How does a small helical protein hold on to a surface that is part grease, part charge and mostly loop? The site we are looking at sets exposed aromatic and aliphatic side chains among lysines, arginines and carboxylates, so a binder has to cover the first kind without stranding the second. It belongs to cob(I)yrinic acid a,c-diamide adenosyltransferase, from the candidate phyla of bacteria. None of these binders has been made or assayed; every structure and every effect on binding is computed.

Here is the target: MIQVYTGKGKGKTTAGLGLSIRAFGQGLKVAIVYFDKGGENYGERNVLTKLGLEFYPTGLNRRNSDGTFRFSITPKDITEAERGLALAHDLLAKNYDLLILDEINSTVALNMLDVQKVCDFIKAVPSTTELVLTGRNVHPDIIALADLVTEMKPIKHYIDKGVAARKGIEY

And here is our starting minibinder, 85 residues long: GDAFMNALIKLMKKDPKLAGKVIDELLEIVEKQMKKLKKIEKKYPKDKKVQKIVKKKLAFLKDIARDLLMLSKGLDYMKGGYDKV

The predicted pose of the binder on its target:
Amino acid sequence: MIQVYTGKGKGKTTAGLGLSIRAFGQGLKVAIVYFDKGGENYGERNVLTKLGLEFYPTGLNRRNSDGTFRFSITPKDITEAERGLALAHDLLAKNYDLLILDEINSTVALNMLDVQKVCDFIKAVPSTTELVLTGRNVHPDIIALADLVTEMKPIKHYIDKGVAARKGIEY
Amino acid sequence: GDAFMNALIKLMKKDPKLAGKVIDELLEIVEKQMKKLKKIEKKYPKDKKVQKIVKKKLAFLKDIARDLLMLSKGLDYMKGGYDKV
């Protein structure tokens, strides 16, 4: 089945990770491909490594050395997104029960991946593999191929009270 | 050229709730205009003048939408770090 987790609210990646833990804990074969998340500062990856749950980071670091966000999209950002999709293709032959493509929806929306290539990938996924695509601003053509679409709506957020990003909670 | 986007980035630091609202409203306007232009593109497939104008406007709107989406991603970073997806 094809699942999409989208929306402007917090919880999309966390929902994918929760599903991956459930599936892995039941003995299923699981892999995660991260898009536009090439940095090392994502706390779950330490636990994934210890568990032996396979994950494949792609993308460049969006954090500048001064802690600010890098807004640019360079040719190498695009090459990394294409490498992520190529990795996902290679995994299709390896009998995964669950494949999670984290942040792929926004990567398409940012024009770092061709939506038709992603749709062709989705159509190539074996019926024995559950596919999850996460990220805000999912393309309508991807929605049309999905069996489940969940939207995370932000109703209230603590940034309005000056709470900065926290290690272990936001990253 | 990027004075408007730089003003939005400054607003993101000053008032992230208002910046988010402004970015979201601008995205909705751009997406609605792109949808309208795509309907015109399909309605007049052999009119070379319409095709040239519509494709140029779609390319411009796509670039604006991409920039606004990247600002939305940066706002998520400011609101709670990497709380995206």

The binder lays its third helix across target F69, F71, I73 and L110, with support from the other two helices, while its tail runs past target K10, K12 and Y171. We compare each candidate with the reference, meaning the best design so far, which for now is this one.

With E31D/K62L/M70Q, the binder is predicted to grip the target far worse. No reliable pose emerges, so we can only reason from the reference. There, binder E31 grazes target N137, K62 lies against target N111, and M70 nestles among target R62, F69, F71, I73 and L110. A polar amide in that largely oily pocket is my main suspect, though the mutations come as a set.

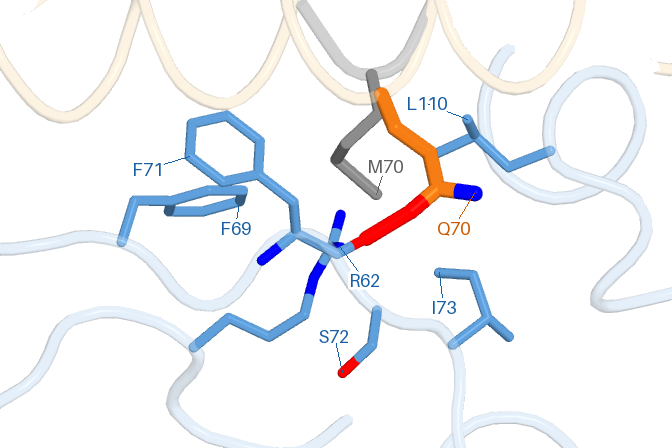
M70Q beside target F69, F71, I73 and L110, with the old side chain gray, the new one orange and the target's residues blue. These views use one predicted model apiece and draw its polar contacts as dashes; some don't hold up in repeat predictions, and the text doesn't count them.

For P16N/Y82S/K84E, the predicted affinity is down, and the pose is again uncertain. In the reference, binder P16 touches target I159, Y82 leans on target Y42, R63 and Y171, and K84 lies by target K37 and E103. Serine gives up a broad ring, and glutamate could bring negative charge near that target carboxylate.

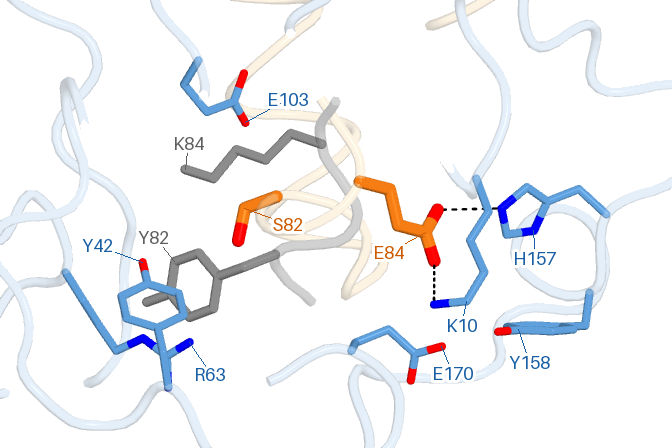
K84E and Y82S with target K10, Y42, R63 and E103.

In the D24E/M70Y/S72G variant, the modelled interaction is greatly weakened, with no trustworthy placement. Binder D24 forms a salt bridge with target K8, which glutamate might keep. But glycine cannot supply serine's hydroxyl for the hydrogen bond to target R136, and a rigid tyrosine may not fit where flexible M70 does.

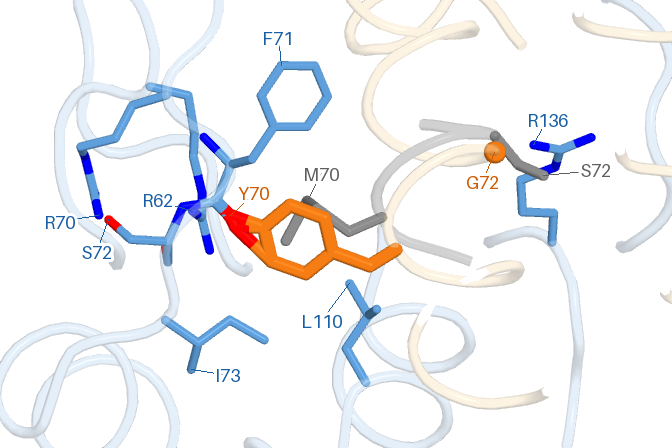
M70Y and S72G with target R62, F71, I73, L110 and R136.

With M12F/K73S/K84R introduced, the computed affinity falls sharply, and no pose is dependable. Binder M12 rests on target F71, and K84 hydrogen-bonds through its backbone to target T13. Binder K73 pairs with both D36 and E103 of the target, despite target R62 nearby. Serine has neither that charge nor that reach, which could explain the loss.

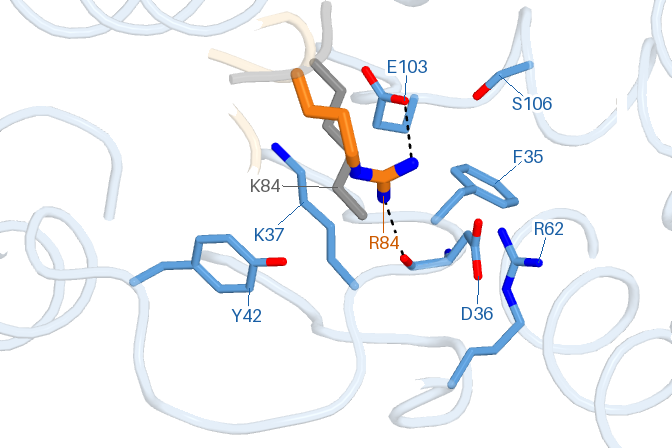
K84R with target D36, K37, Y42 and E103.

With L69F/G81P/V85A, the binder is expected to hold on less well. This time we have a pose. The new phenylalanine adds target S106, L110 and R136 to leucine's partners, A109 and N137. The proline meets target Y171, and the alanine still touches target K12. Elsewhere, though, binder D24, R66 and M70 lose their packing against target K8, I73 and R62, respectively. Local gains may be paid for along the rest of the interface.

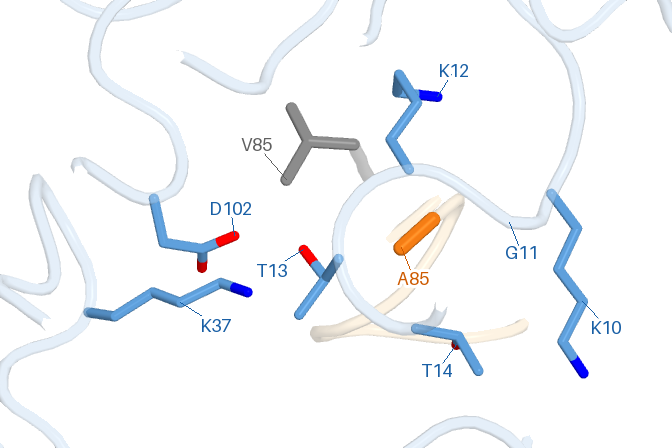
V85A with target K10, K12, T13 and T14.

For A19P/K79E/G80N, the affinity prediction points down, without a convincing pose. Binder A19 has no lasting target contact, but proline there could disrupt the second helix. Binder K79 lies on target I159, and G80 skims target A165 and E170, so this candidate also alters the charge and flexibility of the tail.

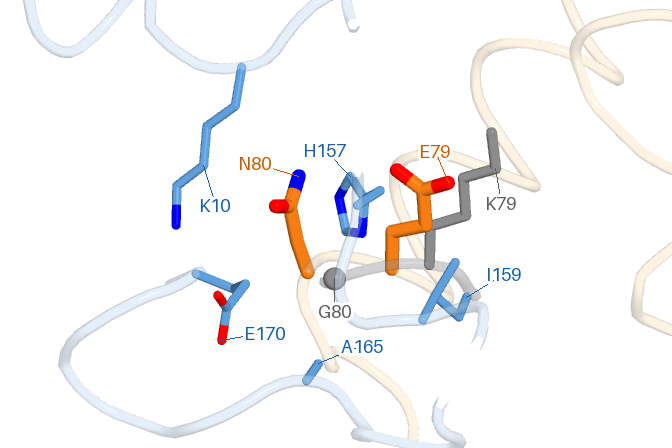
K79E and G80N, overlaid on the reference pose, with target I159, A165 and E170.

In the R66F/L69F/S72G variant, the predicted interaction is weakened and the placement unresolved. Binder R66 lies along target I73 and L110, next to L69 on target A109 and N137. Two rings may crowd that stretch, while glycine removes the hydroxyl facing target R136 and tends to loosen a helix.

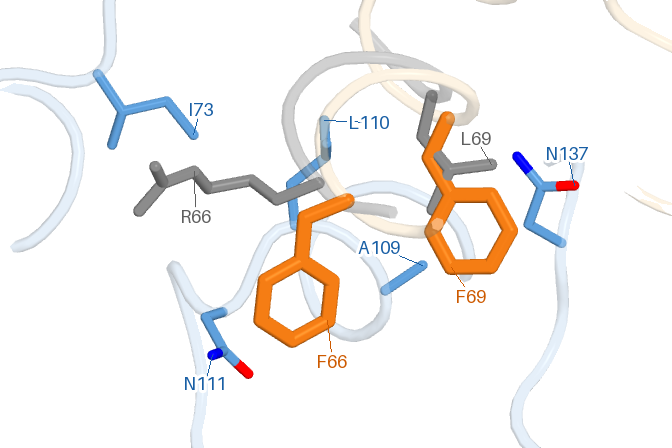
L69F and R66F with target I73, A109, L110 and N137.

With G74K/D76G/Y77V introduced, the modelled affinity drops. The binder adopts a different pose, in which none of these positions keeps a stable contact. Gone are the salt bridge from binder D76 to target R136, the packing of Y77 on target F69, and the light touch of G74 on target F69 and F71. Together, these residues may help position the helix.

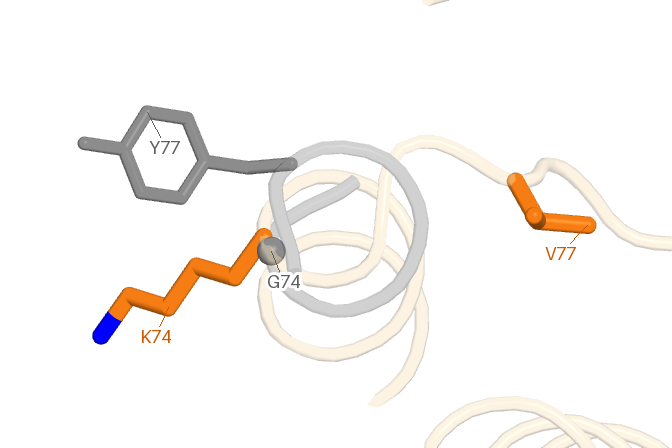
Y77V and G74K, with the old binder overlaid on the new pose and no target residue near enough to draw.

With D24Q/M78L/G80R, the predicted grip is much poorer, and we get no credible pose. Glutamine neutralizes the binder's salt-bridge partner for target K8, and arginine adds bulk where G80 passes target A165 and E170. Either could matter; binder M78 has no consistent target contact to lose.

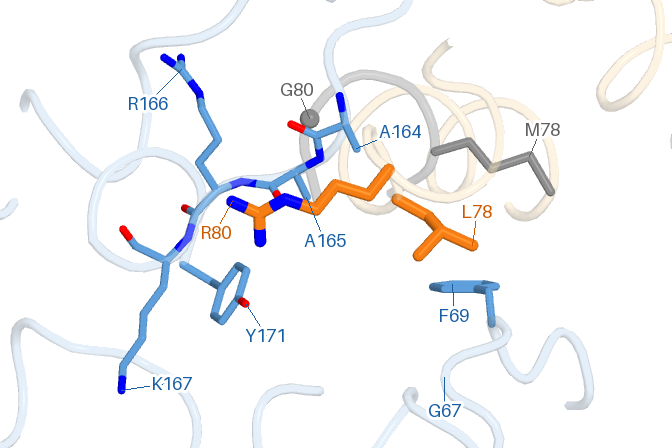
G80R and M78L, overlaid on the reference pose, with target F69, A164, A165 and Y171.

For M34R/K79Y/K84R, the predicted affinity is strongly up, and this becomes the reference. Binder position 34 stays out of contact. The tyrosine keeps lysine's contact with target I159 and adds G162. At binder position 84, the arginine leaves target T13, K37 and E103 to lie on E170 and Y171, with a main-chain hydrogen bond to E170.

Look at the neighbors, too. Binder M78 and G80 now pair backbone to backbone with target A165 and V163, and binder E28 gains a salt bridge to target K8, although binder S72 loses its hydrogen bond to target R136. I infer that the tail has found a better seat. K84R also appears in an earlier, much weaker candidate, so it does not guarantee a gain.

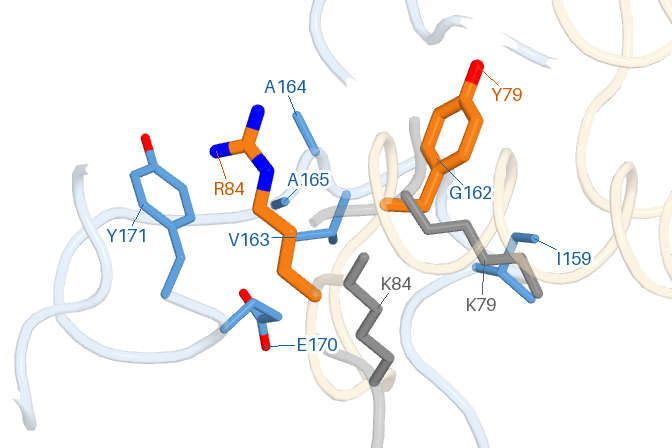
K84R and K79Y, with the old binder overlaid on the new pose, beside target I159, G162, E170 and Y171.

In the D24L/S72M/Y79H variant, the computed interaction is weakened. Leucine and methionine only brush target K8 and R136, where binder D24 and S72 sit snugly in the reference. Histidine keeps target I159 and hydrogen-bonds to the backbone of V163, but loses G162. Binder R84 gains target Y42, yet binder G80 and G81 lose hydrogen bonds to target V163 and H157, and the bridge from binder E28 to target K8 breaks. One new hydrogen bond apparently cannot cover these losses.

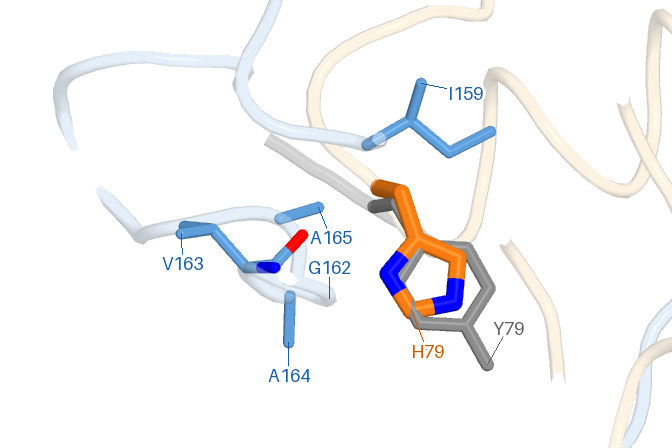
Y79H with target I159, G162 and V163.

With E28D/K62R/Y82L introduced, the expected affinity falls. The two conservative mutations keep their partners, target K8 and N111. Leucine keeps target H157 and picks up G9, but gives up the tyrosine's packing on I159 and its backbone hydrogen bond to K10. Binder S72 recovers its bond to target R136, while G81 loses one to target E170. The cost plausibly lies in the tail.

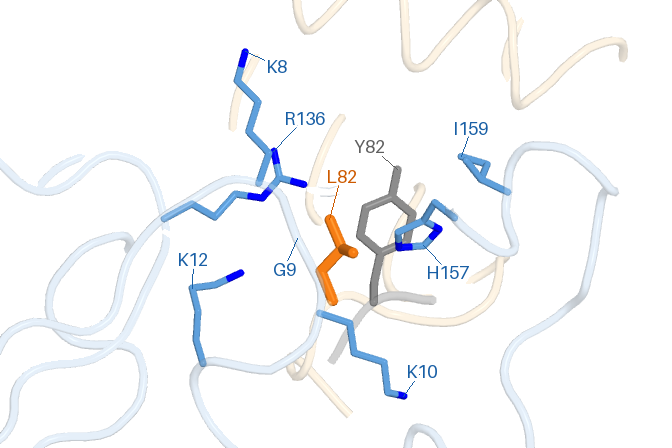
Y82L with target G9, K10, H157 and I159.

With E31K/L69N/L75M, the binder is predicted to grip better, and we carry all three mutations forward as the reference. Binder position 31 has no steady contact before or after, and methionine, like leucine, rests on target I159. The asparagine gives up leucine's packing on target S106, L110 and R136, keeps A109 and N137, and hydrogen-bonds to N137. Binder K73 gains packing on target D36, while binder E28 loses its bridge to target K8. Matching an amide with an amide may be worth more here than bulk, though nothing isolates that mutation.

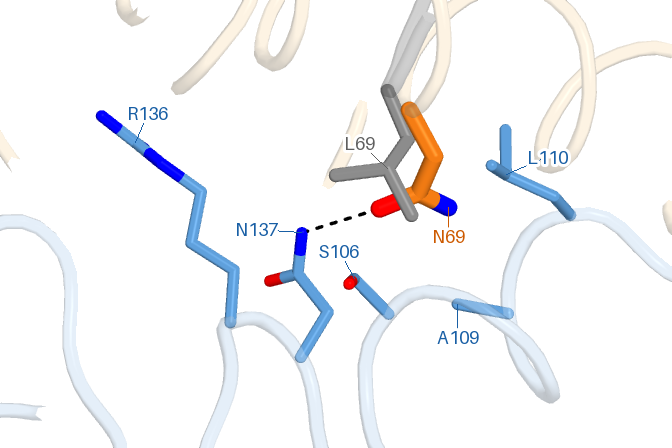
L69N with target S106, A109, L110, R136 and N137.

For K17N/D24G/V85T, the predicted affinity is sharply down, with no settled pose. In the reference, binder K17 and D24 lie against target D160 and K8, and V85 against target K37 and E103. The first two mutations remove charges that complement their neighbors, and glycine may also destabilize the second helix.

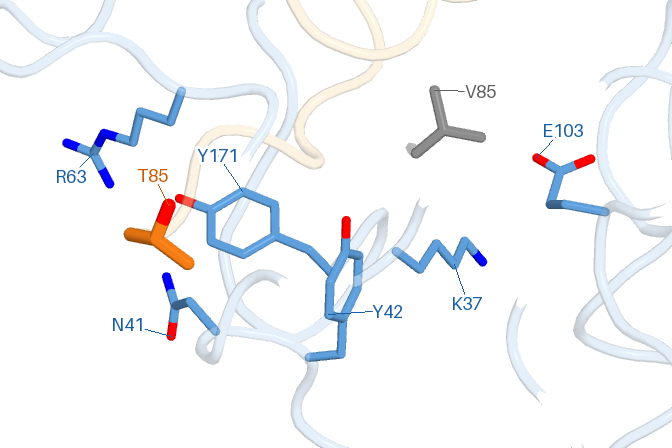
V85T, overlaid on the reference pose, with target K37, Y42 and E103.

In the P16N/A65V/Y79K variant, the modelled interaction is severely weakened, and the binder cannot be placed with confidence. Binder P16 and Y79 both touch target I159, so two of its partners change at once. Valine also puts a branched side chain into a helix, where binder A65 just reaches target A109.

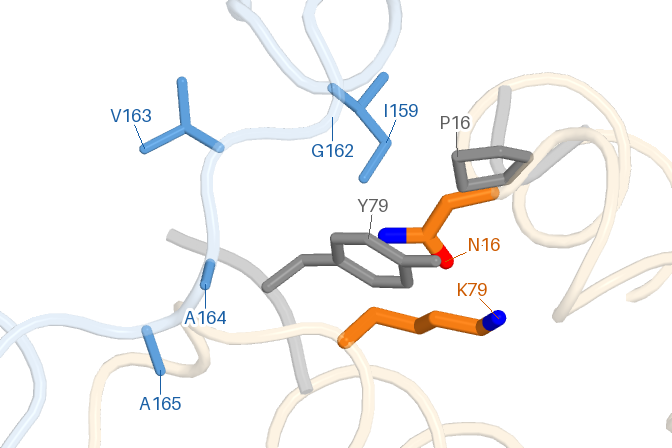
Y79K and P16N, overlaid on the reference pose, with target I159, G162 and V163.

With M70F/G74W/R84L introduced, the computed affinity falls steeply, and the pose is undetermined. Binder M70 and G74 both face target F69 and F71, where two large rings may simply lack room. Leucine also replaces the long binder arginine that lies along target E170 and Y171.

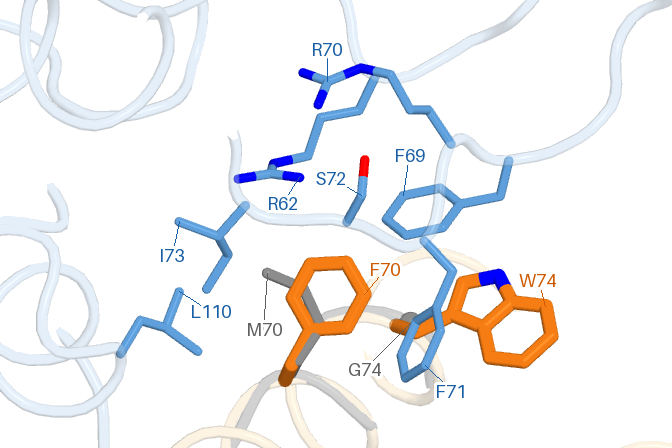
M70F and G74W with target F69, F71, I73 and L110.

With L71M/K73D/G80A, the predicted hold is far worse, again without a reliable pose. Binder L71 rests on target F71, a role methionine might fill. Aspartate, however, turns the salt bridge from binder K73 to target D36 into a likely repulsion, and alanine may strain the backbone where binder G80 pairs with target V163.

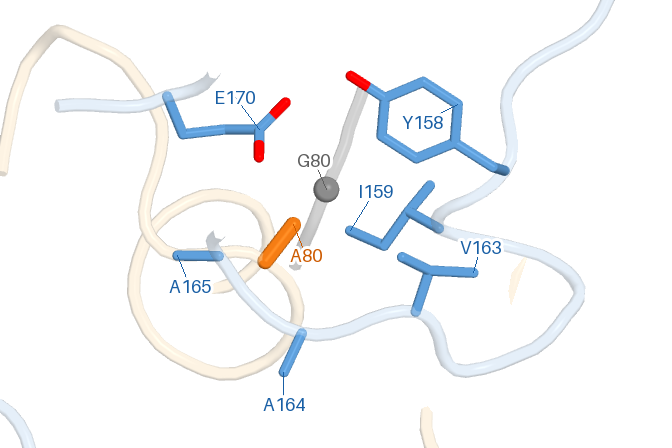
G80A with target Y158, I159, V163 and A165.

The best design overall therefore carries E31K/M34R/L69N/L75M/K79Y/K84R. It is predicted to bind far better than the start, with a confidently modelled interface.

Here is its sequence: GDAFMNALIKLMKKDPKLAGKVIDELLEIVKKQRKKLKKIEKKYPKDKKVQKIVKKKLAFLKDIARDLNMLSKGMDYMYGGYDRV

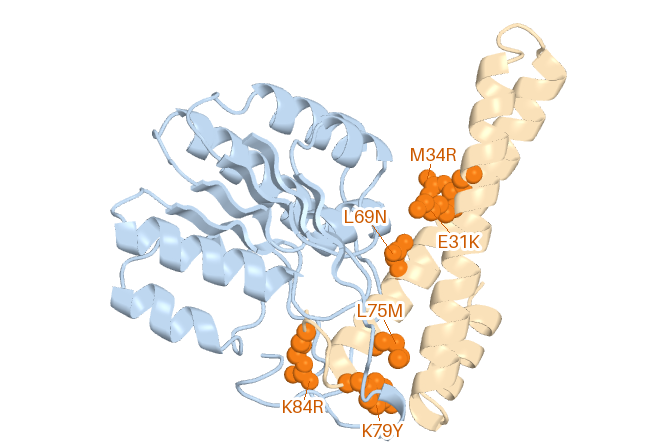
The final complex, with the target pale blue, the binder pale orange and the side chains that differ from the start as orange spheres.

So what does this target want? Since mutations always come in threes, each preference is an inference. The predictions favor a flexible, nonpolar M70 in the pocket formed by target F69, F71, I73 and L110, with binder M5, I9, M12 and L71 covering target F71, and binder Y77 on target F69. Around that core they favor polar partners: binder K73 for target D36, D76 for target R136, D24 near target K8, and N69 for target N137.

In the tail, they favor tyrosines at binder positions 79 and 82 against target I159, an arginine at 84 along target E170 and Y171, and glycines at 80 and 81, whose backbones bond to the target. They disfavor an amide or a ring at binder position 70, loss of the positive charge at 73, bulk at 74, and side chains on those two glycines. The modelled ideal is a well-fitted oily center, complementary charges at its edge, and a tail free to pair with the target's main chain.